# A nanobody against an HD-GYP domain, mutation by mutation

How does a protein grip a surface made largely of loops? This site, on an HD-GYP domain-containing protein from unclassified Nitrospirota, mixes exposed backbone with charged side chains and aromatic rings. Polar groups that give up water on binding need new partners, so both shape and chemistry matter. All structures and binding outcomes here are computed predictions, not laboratory measurements.

The target: MDGSIGHGKVVALLSFAVATMLGMSESDKRELLLASFLADIGKQIVPYHLLNRKGRLATGEFETVKKHALESAKILRTMGYDSEALTETVLHSHESYDGSGYPDGLAGEKIPIGARILVVMDAYDALTSWRPYREPWERHAAFDEIRRGAAKGMYDPKVVQALGSLLT

The starting nanobody: QVKLQQSGGGLVQPGGSLRLSCAASESIFRIGAMGWYRQAPGNQRELVATISIRDGTLYADSVKGRFTISRDNAKNTVYLQMNNLEPGDTAVYYCNLKRRLSEIGSFEYWGQGTQVTVSS

Here is the predicted structure of the unmutated complex.
């Protein structure tokens, strides 16, 4: 059974619906969808061994890994995708709501709303997507895992609440 | 190996105050976010407050205006000032130090836990 047919469209529609519930403008919602496809483009510039290295990174190596978020935003501007909403969303797409992410360690609502949505929707997508050696999670099981993550501070609880209302 | 040593806590009347402290054994706290979590009997551990490496703070809604997180970088210590305590604040409080990067370079450490009891 092909578990991925139509799945990307469902996740995109849910992301758009979550963004609507949170009051984003139509142009910002379009930028959010673009960001979802263009995130992490800058990882192609950071040496592969640093992105996949096992073990604890030295401070200088950590700073190099953080630069991939900056390079993703720079690459988008070079390609003509220079909207501030898009580039800020991509730049901060690795921040964690509790401030433990990167590049700037932003916490809470200082993280752009598009980035807060993408973090949740990427987690939902990862859990519900077909993977080799694993069946996709059922929607309510995936949501329960995301809700546990919100309780730990990983996700914006308003985004998680909006997603939950769409899945009920 | 990083050690997070907690102190403070105890028994207090409603409306009272307590200050929790958490000292890290080395300065890696400057490369991660620190926070306080709590767990009441029968409940899951929940976020109370965090402070990022750039001093951005986040509070659970249930403690906003009553609790203040702060840190002293010279002492590798994070504090939680808890004012106007309520019986619902009764829990074991855990200090946390973490950084989320990729699967590589991420870490998470917990303190031993400190009981806070607010009894009427």
């Amino acid at each position: 059974m092909d578990g991925s047919i139509g799945h990307g469209k469902v996740v995109a529609l849910l992301s758009f619906a979550v963004a609507t519930m949170l009051g984003m403008s139509e142009s910002d919602k379009r930028e959010l969808l673009l960001a979802s496809f263009l995130a992490d483009i800058g990882k192609q510039i950071v040496p592969y061994h640093l992105l996949n290295r096992k073990g604890r990174l030295a401070t200088g190596e950590f700073e190099t890994v953080k630069k991939h978020a900056l390079e993703s935003a720079k690459i988008l501007r070079t390609m003509g995708y220079d909207s501030e909403a898009l580039t800020e969303t991509v730049l901060h797409s690795h921040e964690s709501y509790d401030g433990s992410g990167y590049p700037d360690g932003l916490a809470g609502e200082k993280i752009p709303i598009g980035a807060r949505i993408l973090v949740v929707m990427d987690a939902y997508d990862a859990l519900t997507s077909w993977r080799p050696y694993r069946e996709p999670w059922e929607r309510h099981a995936a949501f329960d895992e995301i809700r546990r993550g919100a309780a730990k501070g990983m996700y914006d609880p308003k985004v998680v609440q909006a997603l939950g209302s769409l899945l009920t | 190996q990083v050690k997070l040593q907690q102190s403070g806590g105890g028994l207090v009347q409603p409306g009272g105050s307590l200050r929790l402290s958490c000292a890290a054994s080395e300065s890696i706290f400057r490369i991660g976010a620190m926070g306080w979590y709590r767990q009441a009997p029968g409940n899951q551990r929940e976020l109370v407050a965090t402070i990022s490496i750039r001093d951005g703070t986040l509070y659970a809604d249930s403690v906003k205006g009553r609790f203040t997180i702060s840190r002293d970088n010279a002492k590798n210590t994070v504090y939680l000032q808890m004012n106007n305590l309520e019986p619902g604040d009764t829990a074991v409080y855990y200090c946390n130090l973490k950084r989320r990067l990729s699967e590589i370079g991420s870490f998470e450490y917990w303190g031993q836990g400190t009981q806070v009891t607010v009894s009427s």

Numbering runs sequentially along each chain, without an antibody scheme. The nanobody's three binding loops are CDR1, CDR2 and CDR3.

## A33V, T50D and S52T

What happens with A33V in CDR1 and T50D and S52T in CDR2? Computed binding drops sharply, and the variant has no reliable pose.

Originally, the binder's A33 rests against target S100, while its T50 and S52 hydrogen-bond to the backbone of target D98 and G105, respectively. Added branching could crowd this loop, and the new aspartate could repel target D98, but the effects cannot be separated.

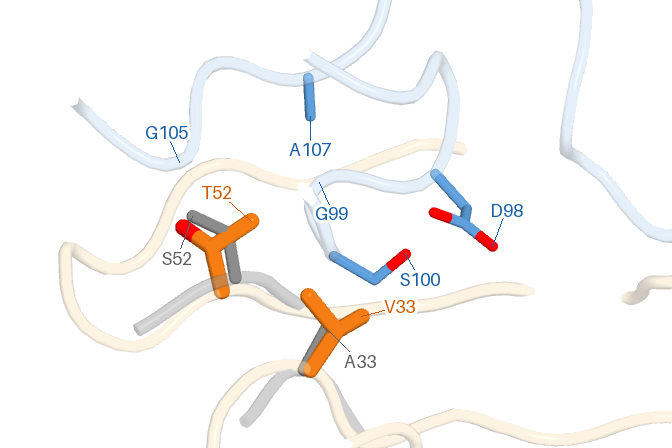
S52T and A33V, laid onto the earlier pose near target D98, G99, S100 and G105, with old side chains gray, new ones orange and target residues blue. The close-ups each come from a single predicted structure, whose polar contacts are dashed; the description keeps to bonds found in a majority of the models.

## G56W, R99F and R100D

How does G56W in CDR2 fare alongside R99F and R100D in CDR3? Computed binding goes far down, leaving the placement uncertain.

In the starting binder, G56 grazes target A107 and K110, R99 lies against target F62, and R100 pairs backbone to backbone with target S100. Tryptophan's bulk or the loss of positive charge could be responsible.

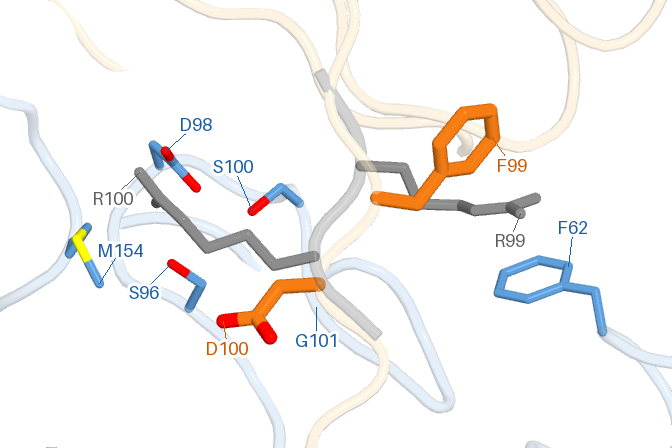
R100D and R99F, with target F62, D98 and S100.

## R100Y

What does R100Y do alone? Computed binding goes down, with no dependable pose.

Tyrosine could in principle keep the backbone hydrogen bond to target S100. That suggests the arginine side chain matters too, perhaps through its charge or flexibility.

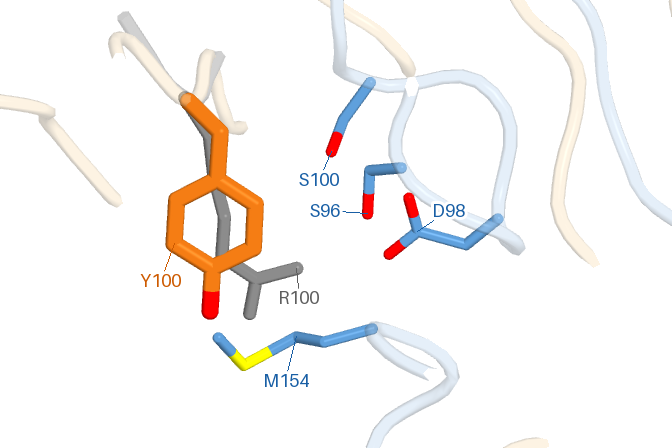
R100Y, with target S96, D98, S100 and M154.

## G56A

Does adding a methyl group through G56A matter? Computed binding holds about level.

The alanine brushes target G105 and A107, much as glycine brushed A107 and K110. There seems to be room here, but little for a methyl to grip. The starting nanobody remains the best design so far.

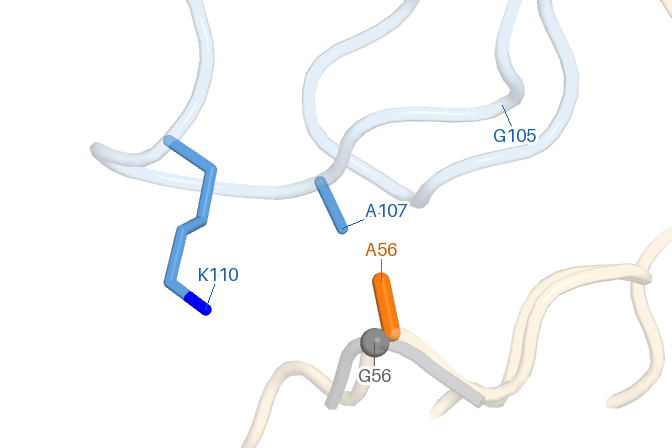
G56A, with target G105, A107 and K110.

## R54Y

What about R54Y in CDR2? Computed binding falls steeply, and the complex cannot be modelled with confidence.

The binder's R54 lies against target D104 and forms a salt bridge with it. Neutral tyrosine cannot replace that charge pairing, which probably explains the fall.

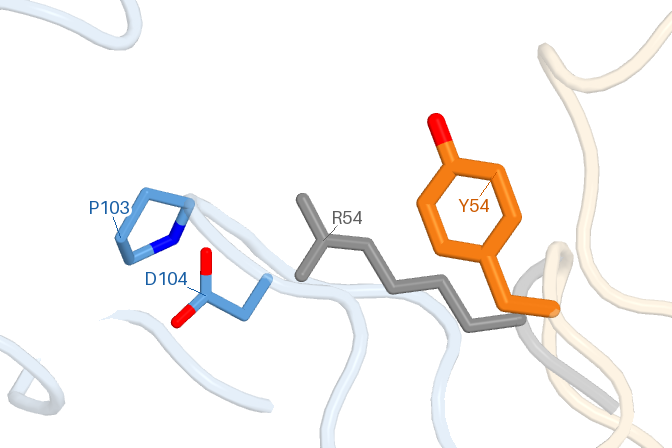
R54Y, laid onto the earlier pose beside target P103 and D104.

## A33P, S52G and R100Y

How does R100Y behave with A33P and S52G? Computed binding is far lower, again without a trustworthy pose.

Glycine removes the hydroxyl from a residue that bonded to target G105, and proline constrains the binder's backbone beside target S100. Either may add to the cost of R100Y.

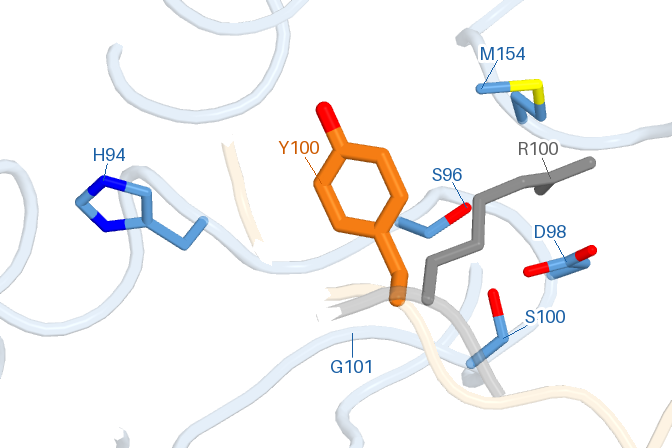
R100Y, with target H94, D98, S100 and M154.

## R54K, R99H and S102G

What follows from R54K, with R99H and S102G in CDR3? Computed binding goes up, and all three mutations carry forward.

Lysine keeps the salt bridge to target D104. The binder's H99 still touches target F62, adds contact with G101, and hydrogen-bonds to K66 and the backbone of S100. Binder I31 also meets target F62. Binder position 102 has no lasting contact before or after, though glycine might help the loop bend. No single mutation can take the credit.

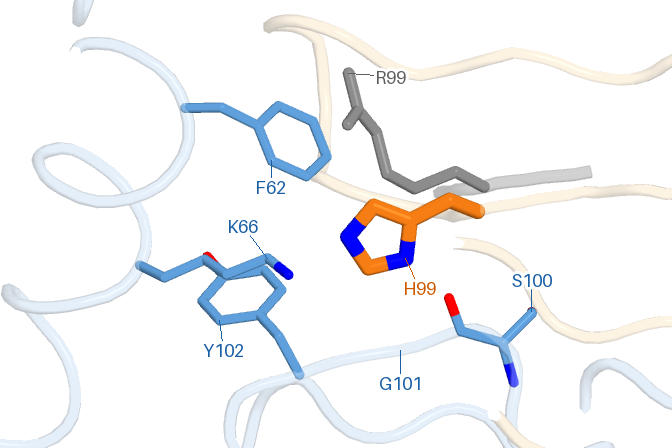
R99H, with target F62, K66, S100 and G101.

## R30N, G56S and K98R

How do R30N in CDR1, G56S in CDR2 and K98R in CDR3 combine? Computed binding rises, making this the best design so far.

The binder's R98 retains lysine's salt bridge to target D98 and contact with S100, and also reaches M154. Its S56 settles against target L106 and A107, hydrogen-bonding to the latter's backbone. Binder N30 skims target F62, where arginine had no regular partner.

Elsewhere, binder L101 and F107 gain contact with target L57 and R56, while binder L47 and H99 lose their hydrogen bonds to target A151 and K66. The rise belongs to the combination.

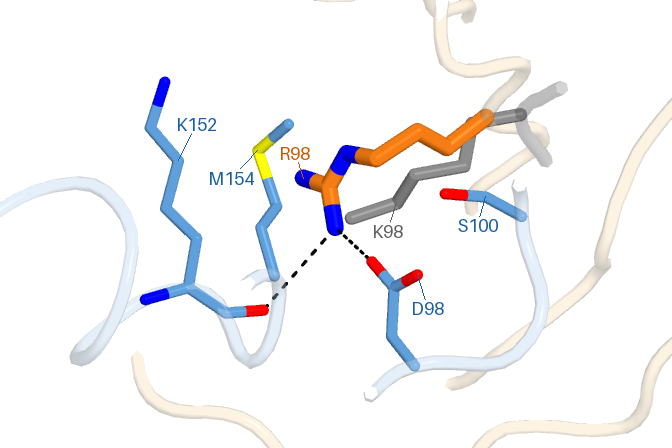
K98R, with target D98, S100, K152 and M154.

## K54R, S56A and H99R

What if K54R and H99R restore the original arginines, together with S56A? Computed binding barely moves, and the variant is set aside.

Arginine at binder position 54 still pairs with target D104, and at 99 it still touches target F62. Alanine gives up the hydrogen bond to target A107. Unless effects cancel, neither that bond nor the choice of K54 and H99 seems essential.

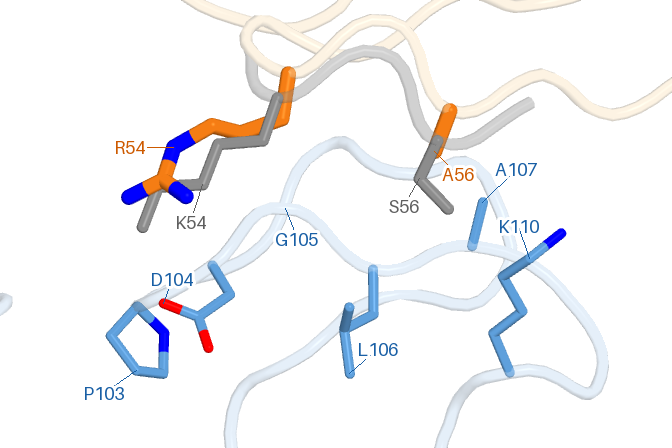
S56A and K54R, with target D104, G105, L106 and A107.

## N30S

Does N30S change anything? Computed binding stays about the same, so N30 is kept.

Serine loses asparagine's faint touch on target F62, and binder L101 leaves target L57. Both contacts appear dispensable.

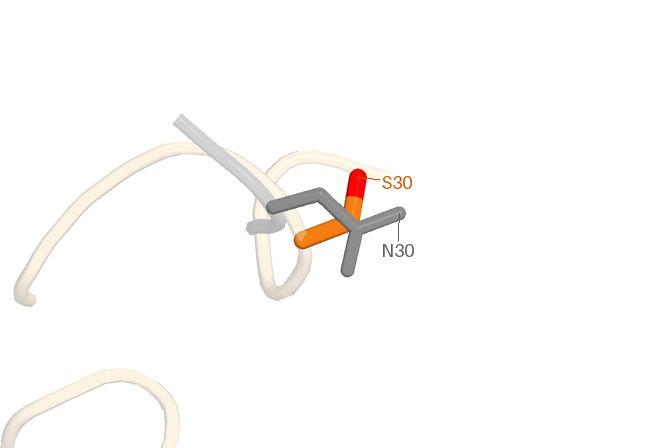
N30S, with no target residue close enough to draw.

## A33L, L58F and R100T

What comes of A33L and R100T with L58F in CDR2? Computed binding goes down heavily.

The binder's L33 still meets target G99 and S100, and T100 keeps the backbone pairing with S100 while adding another hydrogen bond to it. But F58 loses leucine's contact with target Y97 and D98. The backbone of target K152 and D98 also loses its bonds to binder Y37 and T50. Larger side chains may have shifted the nanobody, though the cause is not isolated.

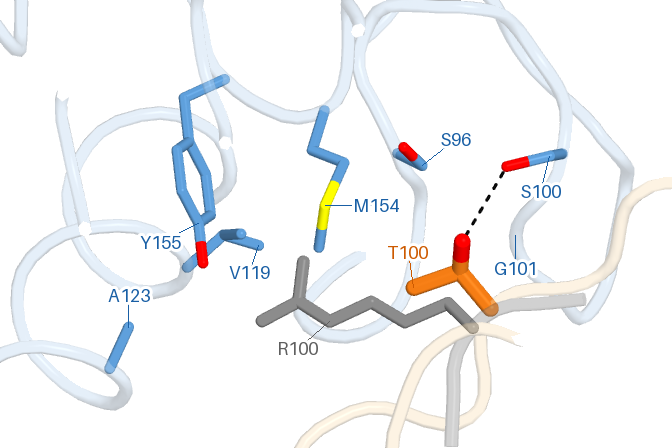
R100T, with target S96, S100 and M154.

## I31K

What does a charge in CDR1, I31K, bring? Computed binding is essentially unchanged, and isoleucine stays.

Lysine trades a nonpolar contact with target F62 for a hydrogen bond to T59. Binder L101 moves from target L57 to K66, while binder H99 and F107 lose target F62 and R56. This edge of the interface seems to allow several arrangements.

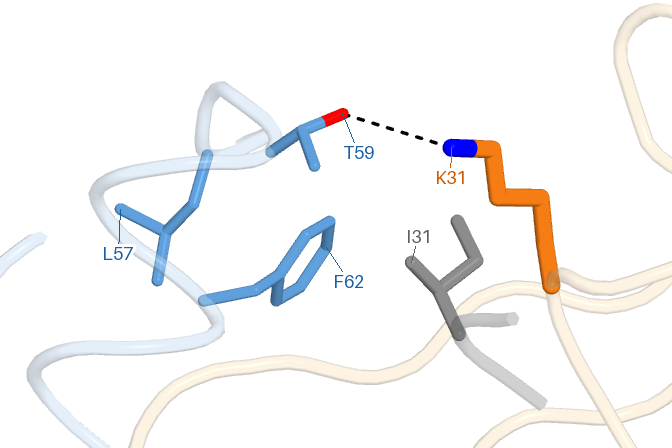
I31K, with target L57, T59 and F62.

## G105D

What is the effect of G105D in the binder's CDR3? Computed binding goes up, and the mutation is carried forward.

Neither glycine nor aspartate holds a steady contact with the target. However, binder R100 leaves target M154, meets G101 and hydrogen-bonds to the backbone of H94. The effect is probably indirect, perhaps because aspartate narrows the shapes CDR3 can take.

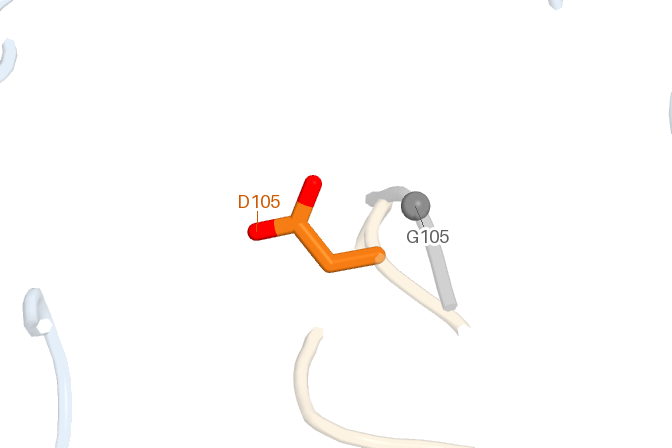
Binder G105D, with no target residue near enough to draw.

## S106D, E108D and Y109K

How do S106D, E108D and Y109K play out further along CDR3? Computed binding declines.

The original residues lightly touch target M154, K152 and R56, respectively, and their replacements make no stable contact. Binder R98 also loses target M154, and binder R100 loses target H94 and G101. This stretch may help position the rest of the loop.

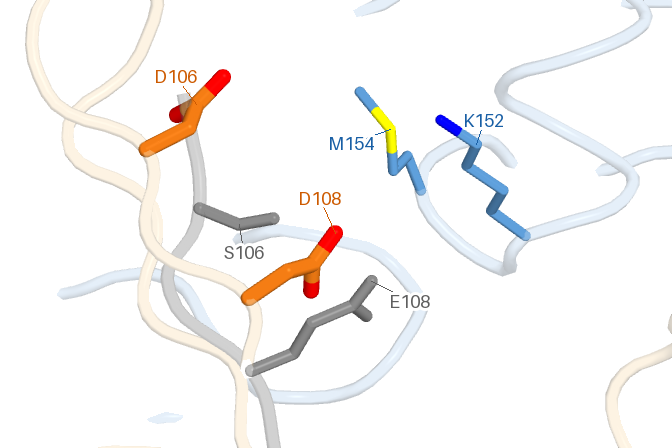
S106D and E108D, with target K152 and M154.

## A33G, S52Y and S106A

What happens with A33G, S52Y and S106A? Computed binding plunges, and no convincing pose emerges.

Glycine removes the binder's methyl beside target G99 and S100. Tyrosine puts a large ring where serine bonded to target G105, and alanine alters a slight contact with target M154. Crowding at binder position 52 is plausible but unproven.

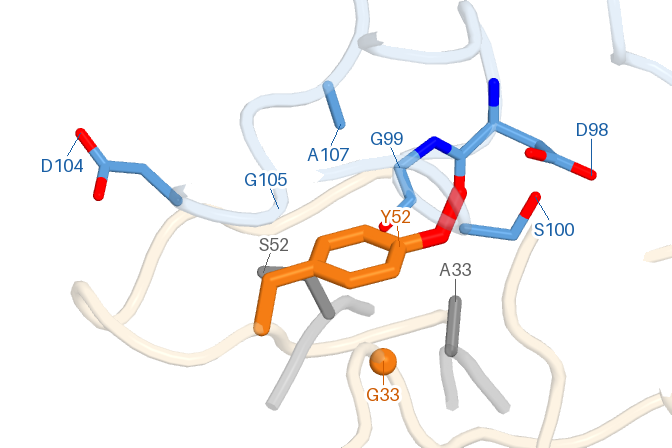
S52Y and A33G, with target G99, S100 and G105.

## The resulting design

The best design overall carries R30N, R54K, G56S, K98R, R99H, S102G and G105D. Its computed binding is far above the start's, and its interface is confidently modelled.

Its sequence: QVKLQQSGGGLVQPGGSLRLSCAASESIFNIGAMGWYRQAPGNQRELVATISIKDSTLYADSVKGRFTISRDNAKNTVYLQMNNLEPGDTAVYYCNLRHRLGEIDSFEYWGQGTQVTVSS

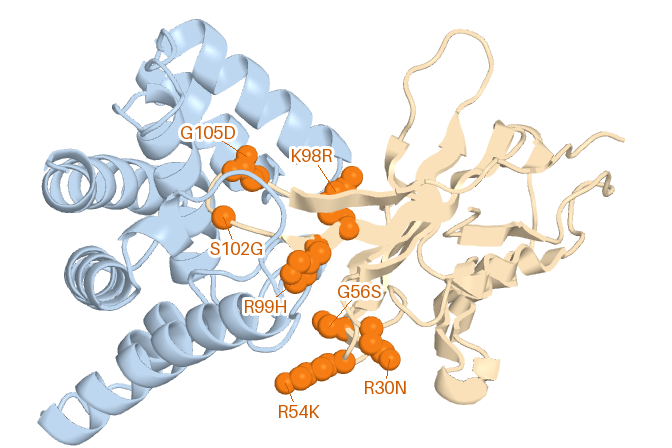
The final complex, with the target pale blue, the binder pale orange and side chains that differ from the start as orange spheres.

## What this target wants

The predictions favor a binder that follows the target loop from H94 to A107, pairing with its backbone and its acids. That means arginine or lysine at binder position 54 for target D104, and a positive side chain at 98 for target D98. Arginine is preferred at binder position 100, where it bonds to the backbone of target H94 and S100.

Around these, the models favor keeping binder A33 small, T50 and S52 as compact hydrogen-bonding residues, and L58 against target Y97. The evidence is weaker here, since these positions change only in combinations. Binder Y37, never mutated, holds the backbone of target K152.

In the final model, binder E103 also forms salt bridges with target K43 and R131, and binder I104 rests on target A123 and L127, though neither is tested by mutation. Aspartate is favored at binder position 105, apparently for an indirect reason.

Binder positions 30, 31, 56 and 99 tolerate some variation. The predictions argue against tyrosine at 54 or 100, and suggest caution about resizing 33 and 52 or changing 106, 108 and 109 together.